Client: My target is a CYTH domain-containing protein from Agaricomycetes, with this sequence: MRLFHRKEAPWEVVDTKSVEPVAMFDEDEDLDVLRVADADITVAYTVDLGRVQEAPGLRGALEGARLQVLKRAAFAHYNILLHEGWRLTLLRRGKKHRVEVRYTGRAAYVAGKLPALPPPPFVALLDLCRSRAIADMKLEGIEMSTLRSEC

The starting design is a 66-residue minibinder: MKFKPIPSTLKIYIDGQEYRVFGYFELDDGTAEIILQNVDDPDDFEPAYMTKEEFEQFKKLMKRLQ

How does it sit?

Consultant: All structures and shifts in binding here are predicted, not measured. The binder's stretch from K11 to D15 pairs backbone to backbone with target T16, S18 and E20. Binder L10, I12, I14 and L36 cover a hydrophobic patch formed by target F122, L125 and L128. On the binder's helix, E54 forms a salt bridge with target R59, and L61 rests against target V22 and P121.

I label target residues as such; the rest are the binder's. Each variant is compared with the template, meaning the best design so far.

Client: Does I34N weaken the interaction with the target?

Consultant: Yes, it is predicted to weaken it. On strand 4, I34 only grazes target F122. Asparagine sits against that ring, but A48 and M50 lose contact with it. A polar amide probably suits this greasy spot poorly.

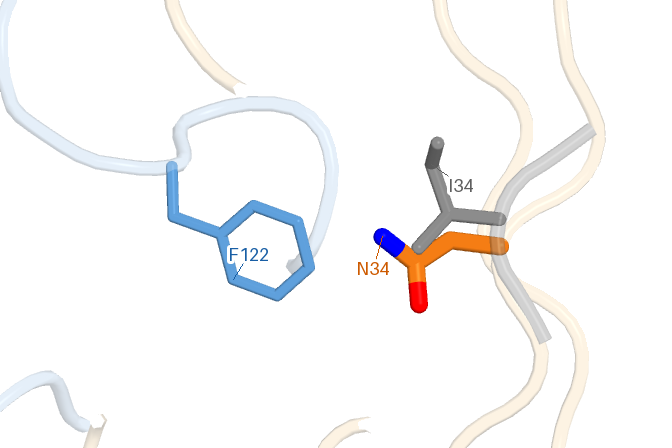
I34N beside target F122, with the old side chain gray, the new one orange and target residues blue. In every panel, a dashed line is a polar contact in that particular model; the text counts only contacts that most of the models share.

Client: Does the variant with Y13P, D15G, F25K and E46S outperform the template?

Consultant: No, it is expected to underperform badly, and it has no reliable pose. In the template, Y13 and D15 pair with the target's strand, and E46 bridges to target R130. Proline lacks a backbone NH and could disrupt the pairing, though no single change can be blamed.

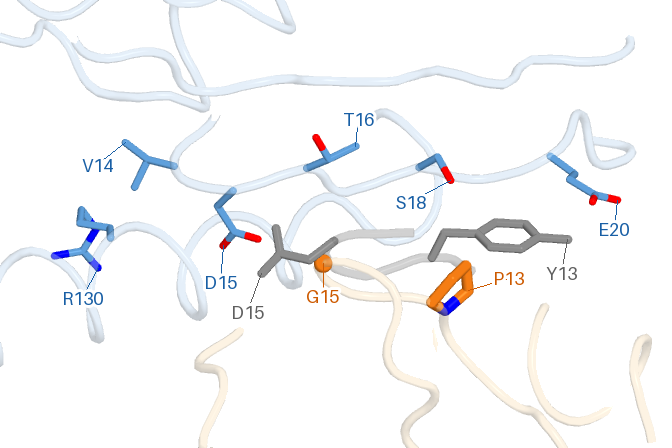
D15G and Y13P near target D15, T16, S18 and E20.

Client: Weaker or stronger: the binder with K11L?

Consultant: Much weaker, by prediction. Loop residue K11 lies against target E20 and shares a backbone hydrogen bond with it. With leucine, the binder's placement becomes uncertain. The positive charge may matter beside that acidic residue.

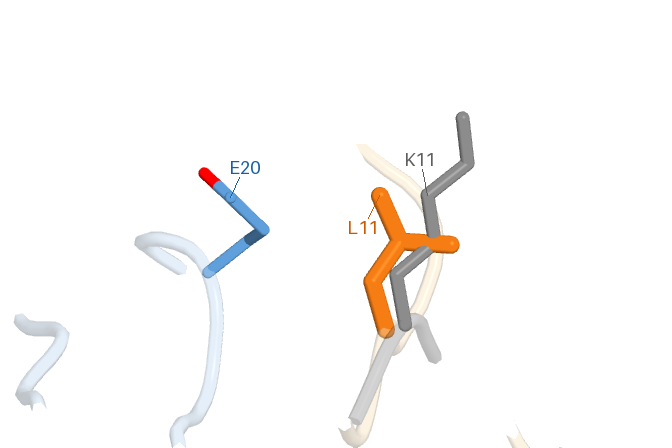
K11L beside target E20.

Client: In which direction do P5R and P47T shift affinity?

Consultant: Upward; predicted affinity rises, and this becomes the template. Position 5 has no lasting target contact either way. On strand 5, P47 brushes target L128, while threonine also brushes target C129. The binder shifts and Y19 loses its hydrogen bond to target R130, so the contacts do not explain the gain.

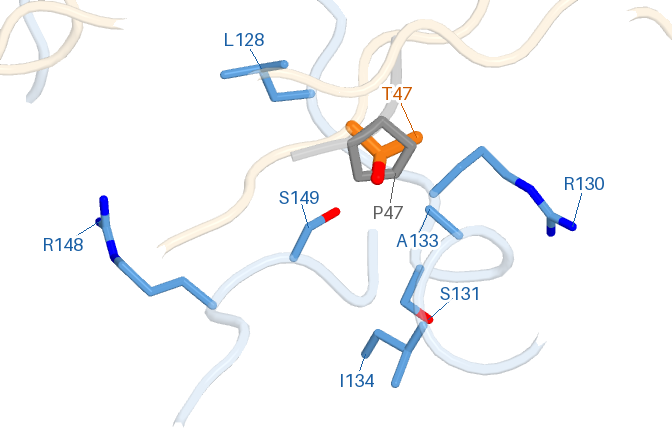
P47T near target L128, R130 and S131.

Client: Do L27F and E54R weaken the interaction?

Consultant: Yes, modelled binding weakens. F27 finds a new contact with target T146, but R54 replaces the salt bridge to target R59 with neighboring positive charges. Several hydrophobic contacts elsewhere also disappear. Repulsion is a plausible cause, although the changes come together.

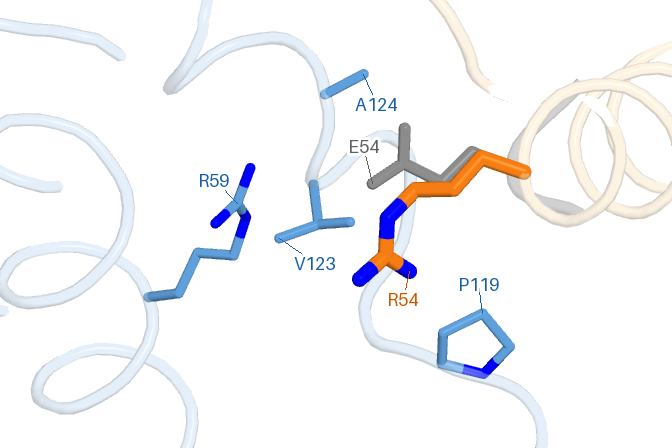
E54R near target R59, P119 and V123.

Client: Does the variant with F25T and E46M outperform the template?

Consultant: No, they are predicted to perform alike. Position 25 stays at the fringe. E46 only skims target L128 in this template, whereas methionine lies against target L128 and R130. The binder shifts and strand 5 gains polar contacts, without evident benefit, so the template stays.

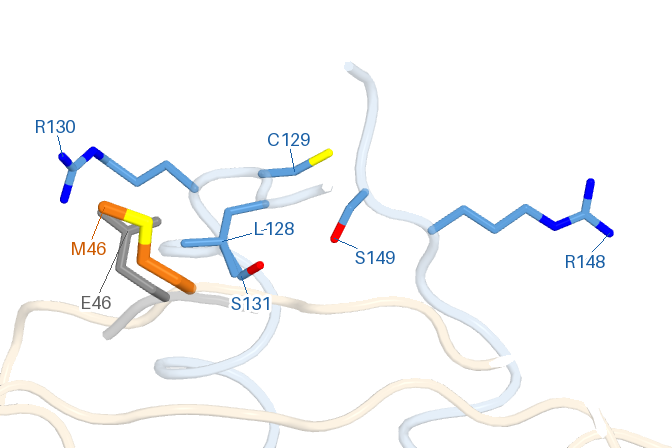
E46M near target L128, C129 and R130.

Client: Weaker or stronger with I14F, F22R, E54I and L61I?

Consultant: Far weaker in the prediction, with no dependable pose. I14 normally nestles against target L125 and L128, where phenylalanine may be too bulky, and isoleucine at 54 cannot form the salt bridge to target R59. The individual effects cannot be separated.

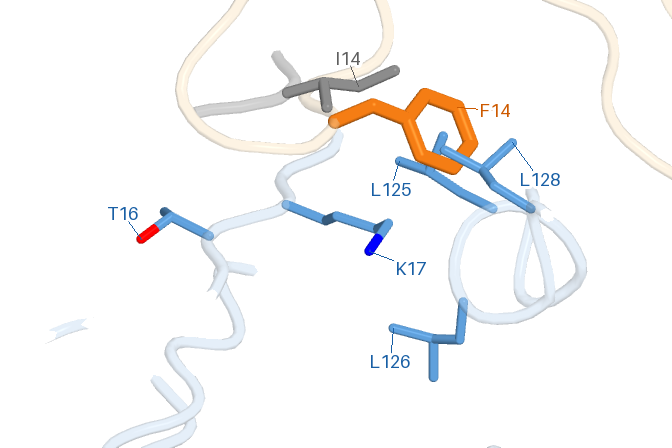
I14F laid onto the template's pose, near target T16, L125 and L128.

Client: Which way do F25L and E46Q move affinity?

Consultant: Neither way; predicted affinity is about the same. L25 settles against target M144, Q46 against target L128 and R130, and D44 gains a salt bridge to that arginine. Extra contacts need not add up to an advantage, and neither change is kept.

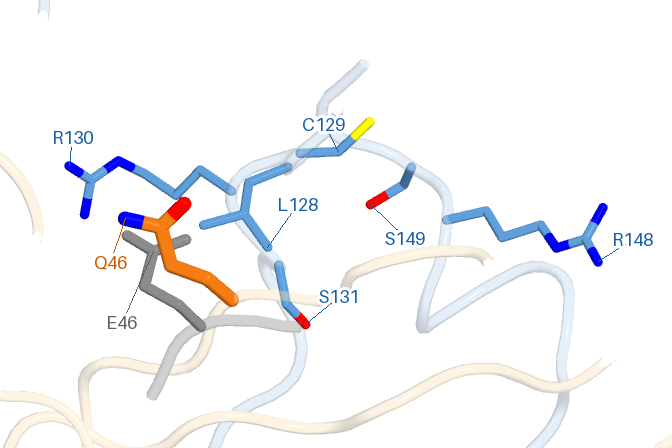
E46Q near target L128, C129 and R130.

Client: Do K11F and F45M weaken the interaction?

Consultant: Yes, the computed loss is large, and the binder cannot be placed with confidence. F45 has been resting on target M144 and L147, so losing its ring may contribute. But this also puts a hydrophobic residue beside target E20, as K11L does with a similar result.

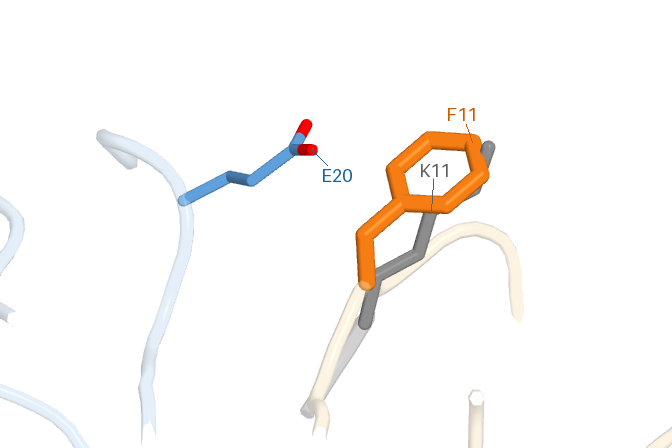
K11F beside target E20.

Client: Does the variant with K11H and D44N outperform the template?

Consultant: No, it is predicted to underperform. Histidine keeps lysine's contacts with target E20, and position 44 has no persistent contact before or after, though the binder shifts. The contacts leave this unexplained, but a mostly neutral histidine may lack lysine's attraction to the glutamate.

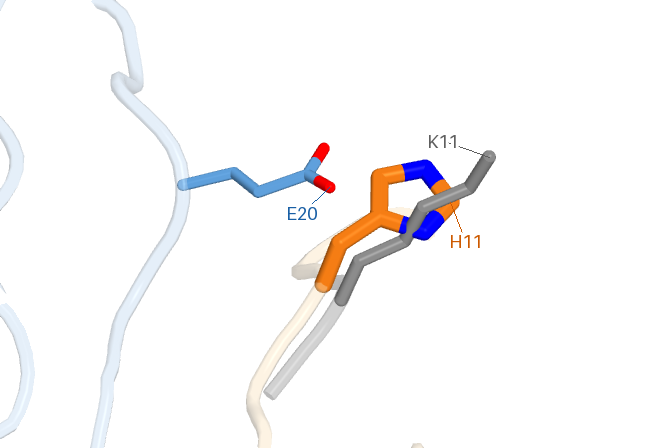
K11H beside target E20.

Client: Weaker or stronger with D15E and E54K?

Consultant: Much weaker, as modelled. E15 gains a salt bridge to target R130 but remains close to the negative target D15. K54 pairs with target D127, yet faces the positive target R59. The same hydrophobic contacts vanish as in the E54R variant, suggesting that charge reversal here unsettles the interface.

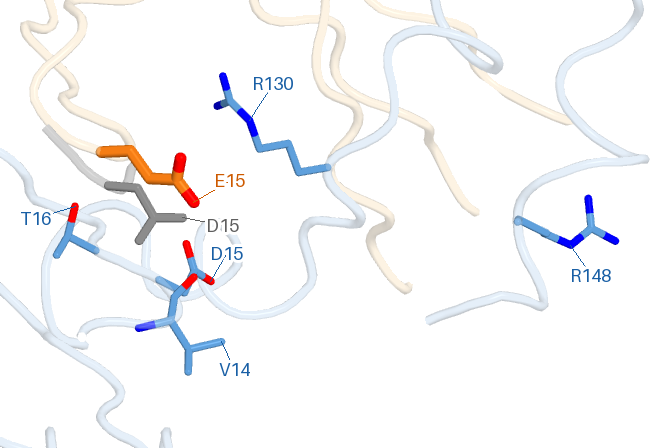
D15E near target D15, T16 and R130.

Client: Predict the direction in which E46Y shifts affinity.

Consultant: Upward; affinity is expected to rise, and Y46 joins the template. Where glutamate only skims target L128, tyrosine lies across target L128, C129 and R130 and hydrogen bonds to the arginine. The binder shifts, D44 bridges to target R130, and F45 pairs with the backbone of target S131. The E46M variant gains those last two contacts without improving, so the broad ring and its hydroxyl probably make the difference.

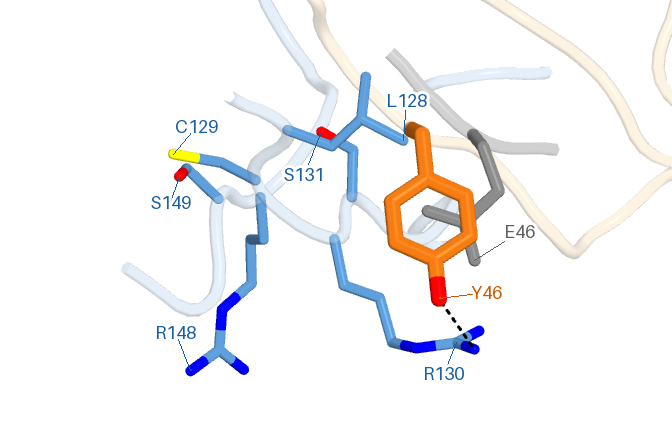
E46Y near target L128, C129, R130 and S131.

Client: Do M1G and Q57I weaken the interaction?

Consultant: No, the predicted interaction tightens, and both carry forward. Position 1 makes no stable contact. On the helix, I57 gives up glutamine's hydrogen bond to the backbone of target P119 but still leans on that proline. F58 now reaches target F122, and T47 hydrogen bonds to target S131. A nonpolar neighbor may suit the proline better, though that change is not isolated.

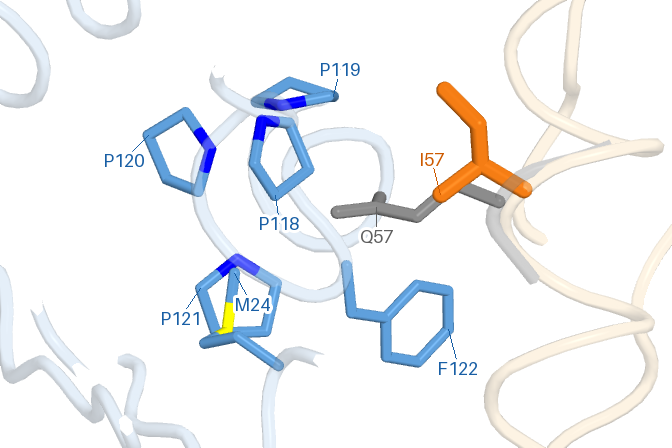
Q57I near target P118, P119 and F122.

Client: Does the variant with I34F and K60R outperform the template?

Consultant: No, it underperforms in the prediction. F34 reaches much further than isoleucine, touching target F122, A124, L125 and L128, and R60 gains a salt bridge to target E29. However, the binder shifts, I14 leaves target L125, and L36 leaves target F122. The large ring may displace neighbors that already fit.

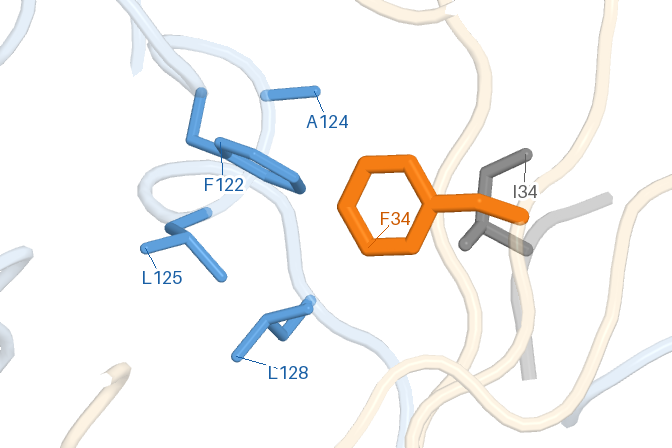
I34F near target F122, A124, L125 and L128.

Client: Weaker or stronger with F22H, F25K, F45Y and L61Y?

Consultant: Weaker, by prediction. Both tyrosines broaden their contacts, and position 22 stays out of the interface. K25 keeps target M144 but loses target L147, while the hydrogen bonds from Y46 to target R130 and T47 to target S131 disappear. Lysine may suit that hydrophobic surface poorly, but the cause is unresolved.

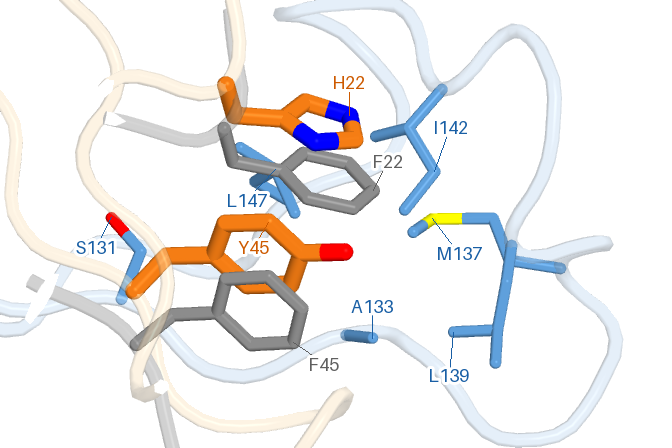
F45Y and F22H near target S131, M137, I142 and L147.

Client: In which direction does L61I shift affinity?

Consultant: Upward; computed affinity rises, and I61 enters the template. Leucine touches only target V22, while isoleucine adds target P121 and F122. L10 also gains contacts, although Y13 and I14 lose some. Branching closer to the backbone seems to fit this surface better. The same change appears in a much poorer variant earlier, so a combination can hide a useful change.

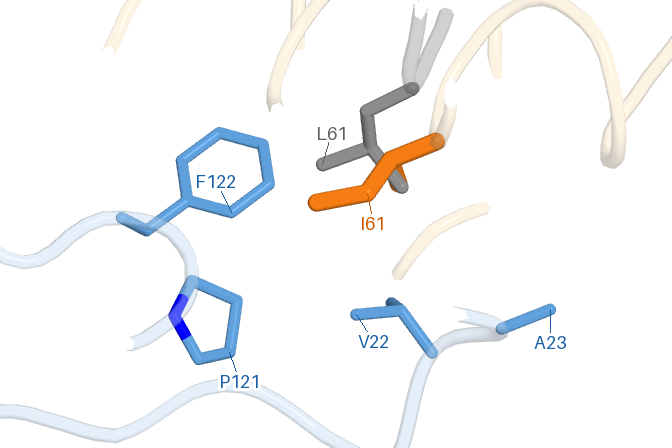
L61I near target V22, P121 and F122.

Client: Does I35F weaken the interaction?

Consultant: No, the modelled interaction is essentially unaffected. Either side chain on strand 4 rests against target M144 and L147, so the larger ring appears to add nothing. The template keeps I35.

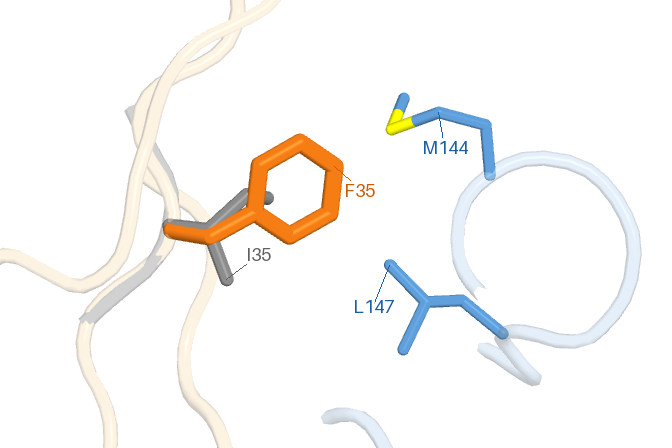
I35F beside target M144 and L147.

Client: Does the variant with P7K, L10A, D15N and I57A outperform the template?

Consultant: Yes, it is predicted to outperform, and it becomes the template. N15 preserves the backbone pairing with target T16 and turns a like-charge encounter with target D15 into a hydrogen bond. The alanines touch less than their predecessors, but A10 keeps target F122 and A57 keeps target P119. Position 7 remains outside the interface. Relief of repulsion is a reasonable explanation, though N15 cannot take sole credit.

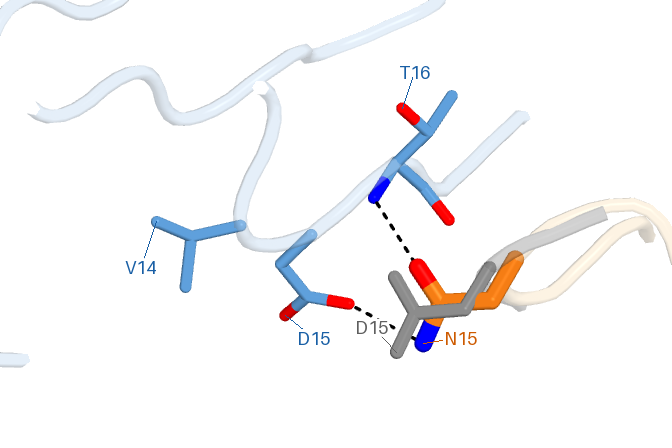
D15N near target V14, D15 and T16.

Client: Which design is best overall?

Consultant: That last variant, with this sequence: GKFKRIKSTAKIYINGQEYRVFGYFELDDGTAEIILQNVDDPDDFYTAYMTKEEFEAFKKIMKRLQ

Relative to the start, it carries M1G, P5R, P7K, L10A, D15N, E46Y, P47T, Q57A and L61I. Its predicted binding is far better, and its interface is modelled with confidence.

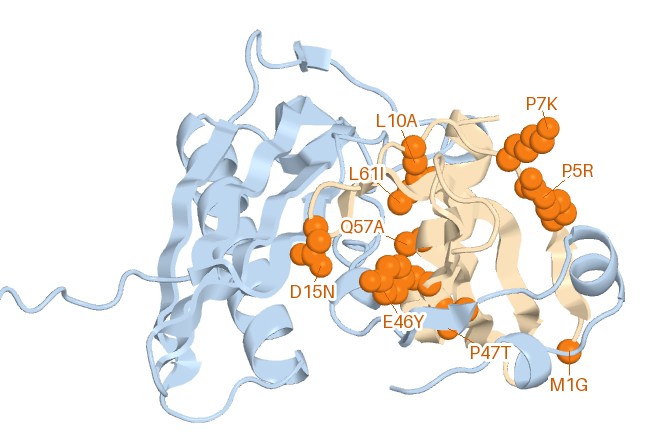
The final complex, with the target pale blue, the binder pale orange and side chains that differ from the start as orange spheres.

Client: What does this target want from a binder?

Consultant: The predictions favor backbone pairing along two stretches: binder 11, 13 and 15 with target E20, S18 and T16, and binder 43, 45 and 47 with target A133, S131 and C129. They also favor hydrophobic cover for target F122, L125 and L128, supplied by I12, I14, I34 and F58.

Around that patch, they prefer lysine at 11 beside target E20, glutamate at 54 facing target R59, tyrosine at 46 across target L128 to R130, and isoleucine at 61 against target V22 and P121. A neutral amide at 15 and a nonpolar residue at 57 look useful, though both are seen only in combinations.

They disfavor replacing K11 or putting asparagine at 34. Less certainly, they argue against a positive charge at 54, proline in the paired strand, and bulky rings at 14 or 34.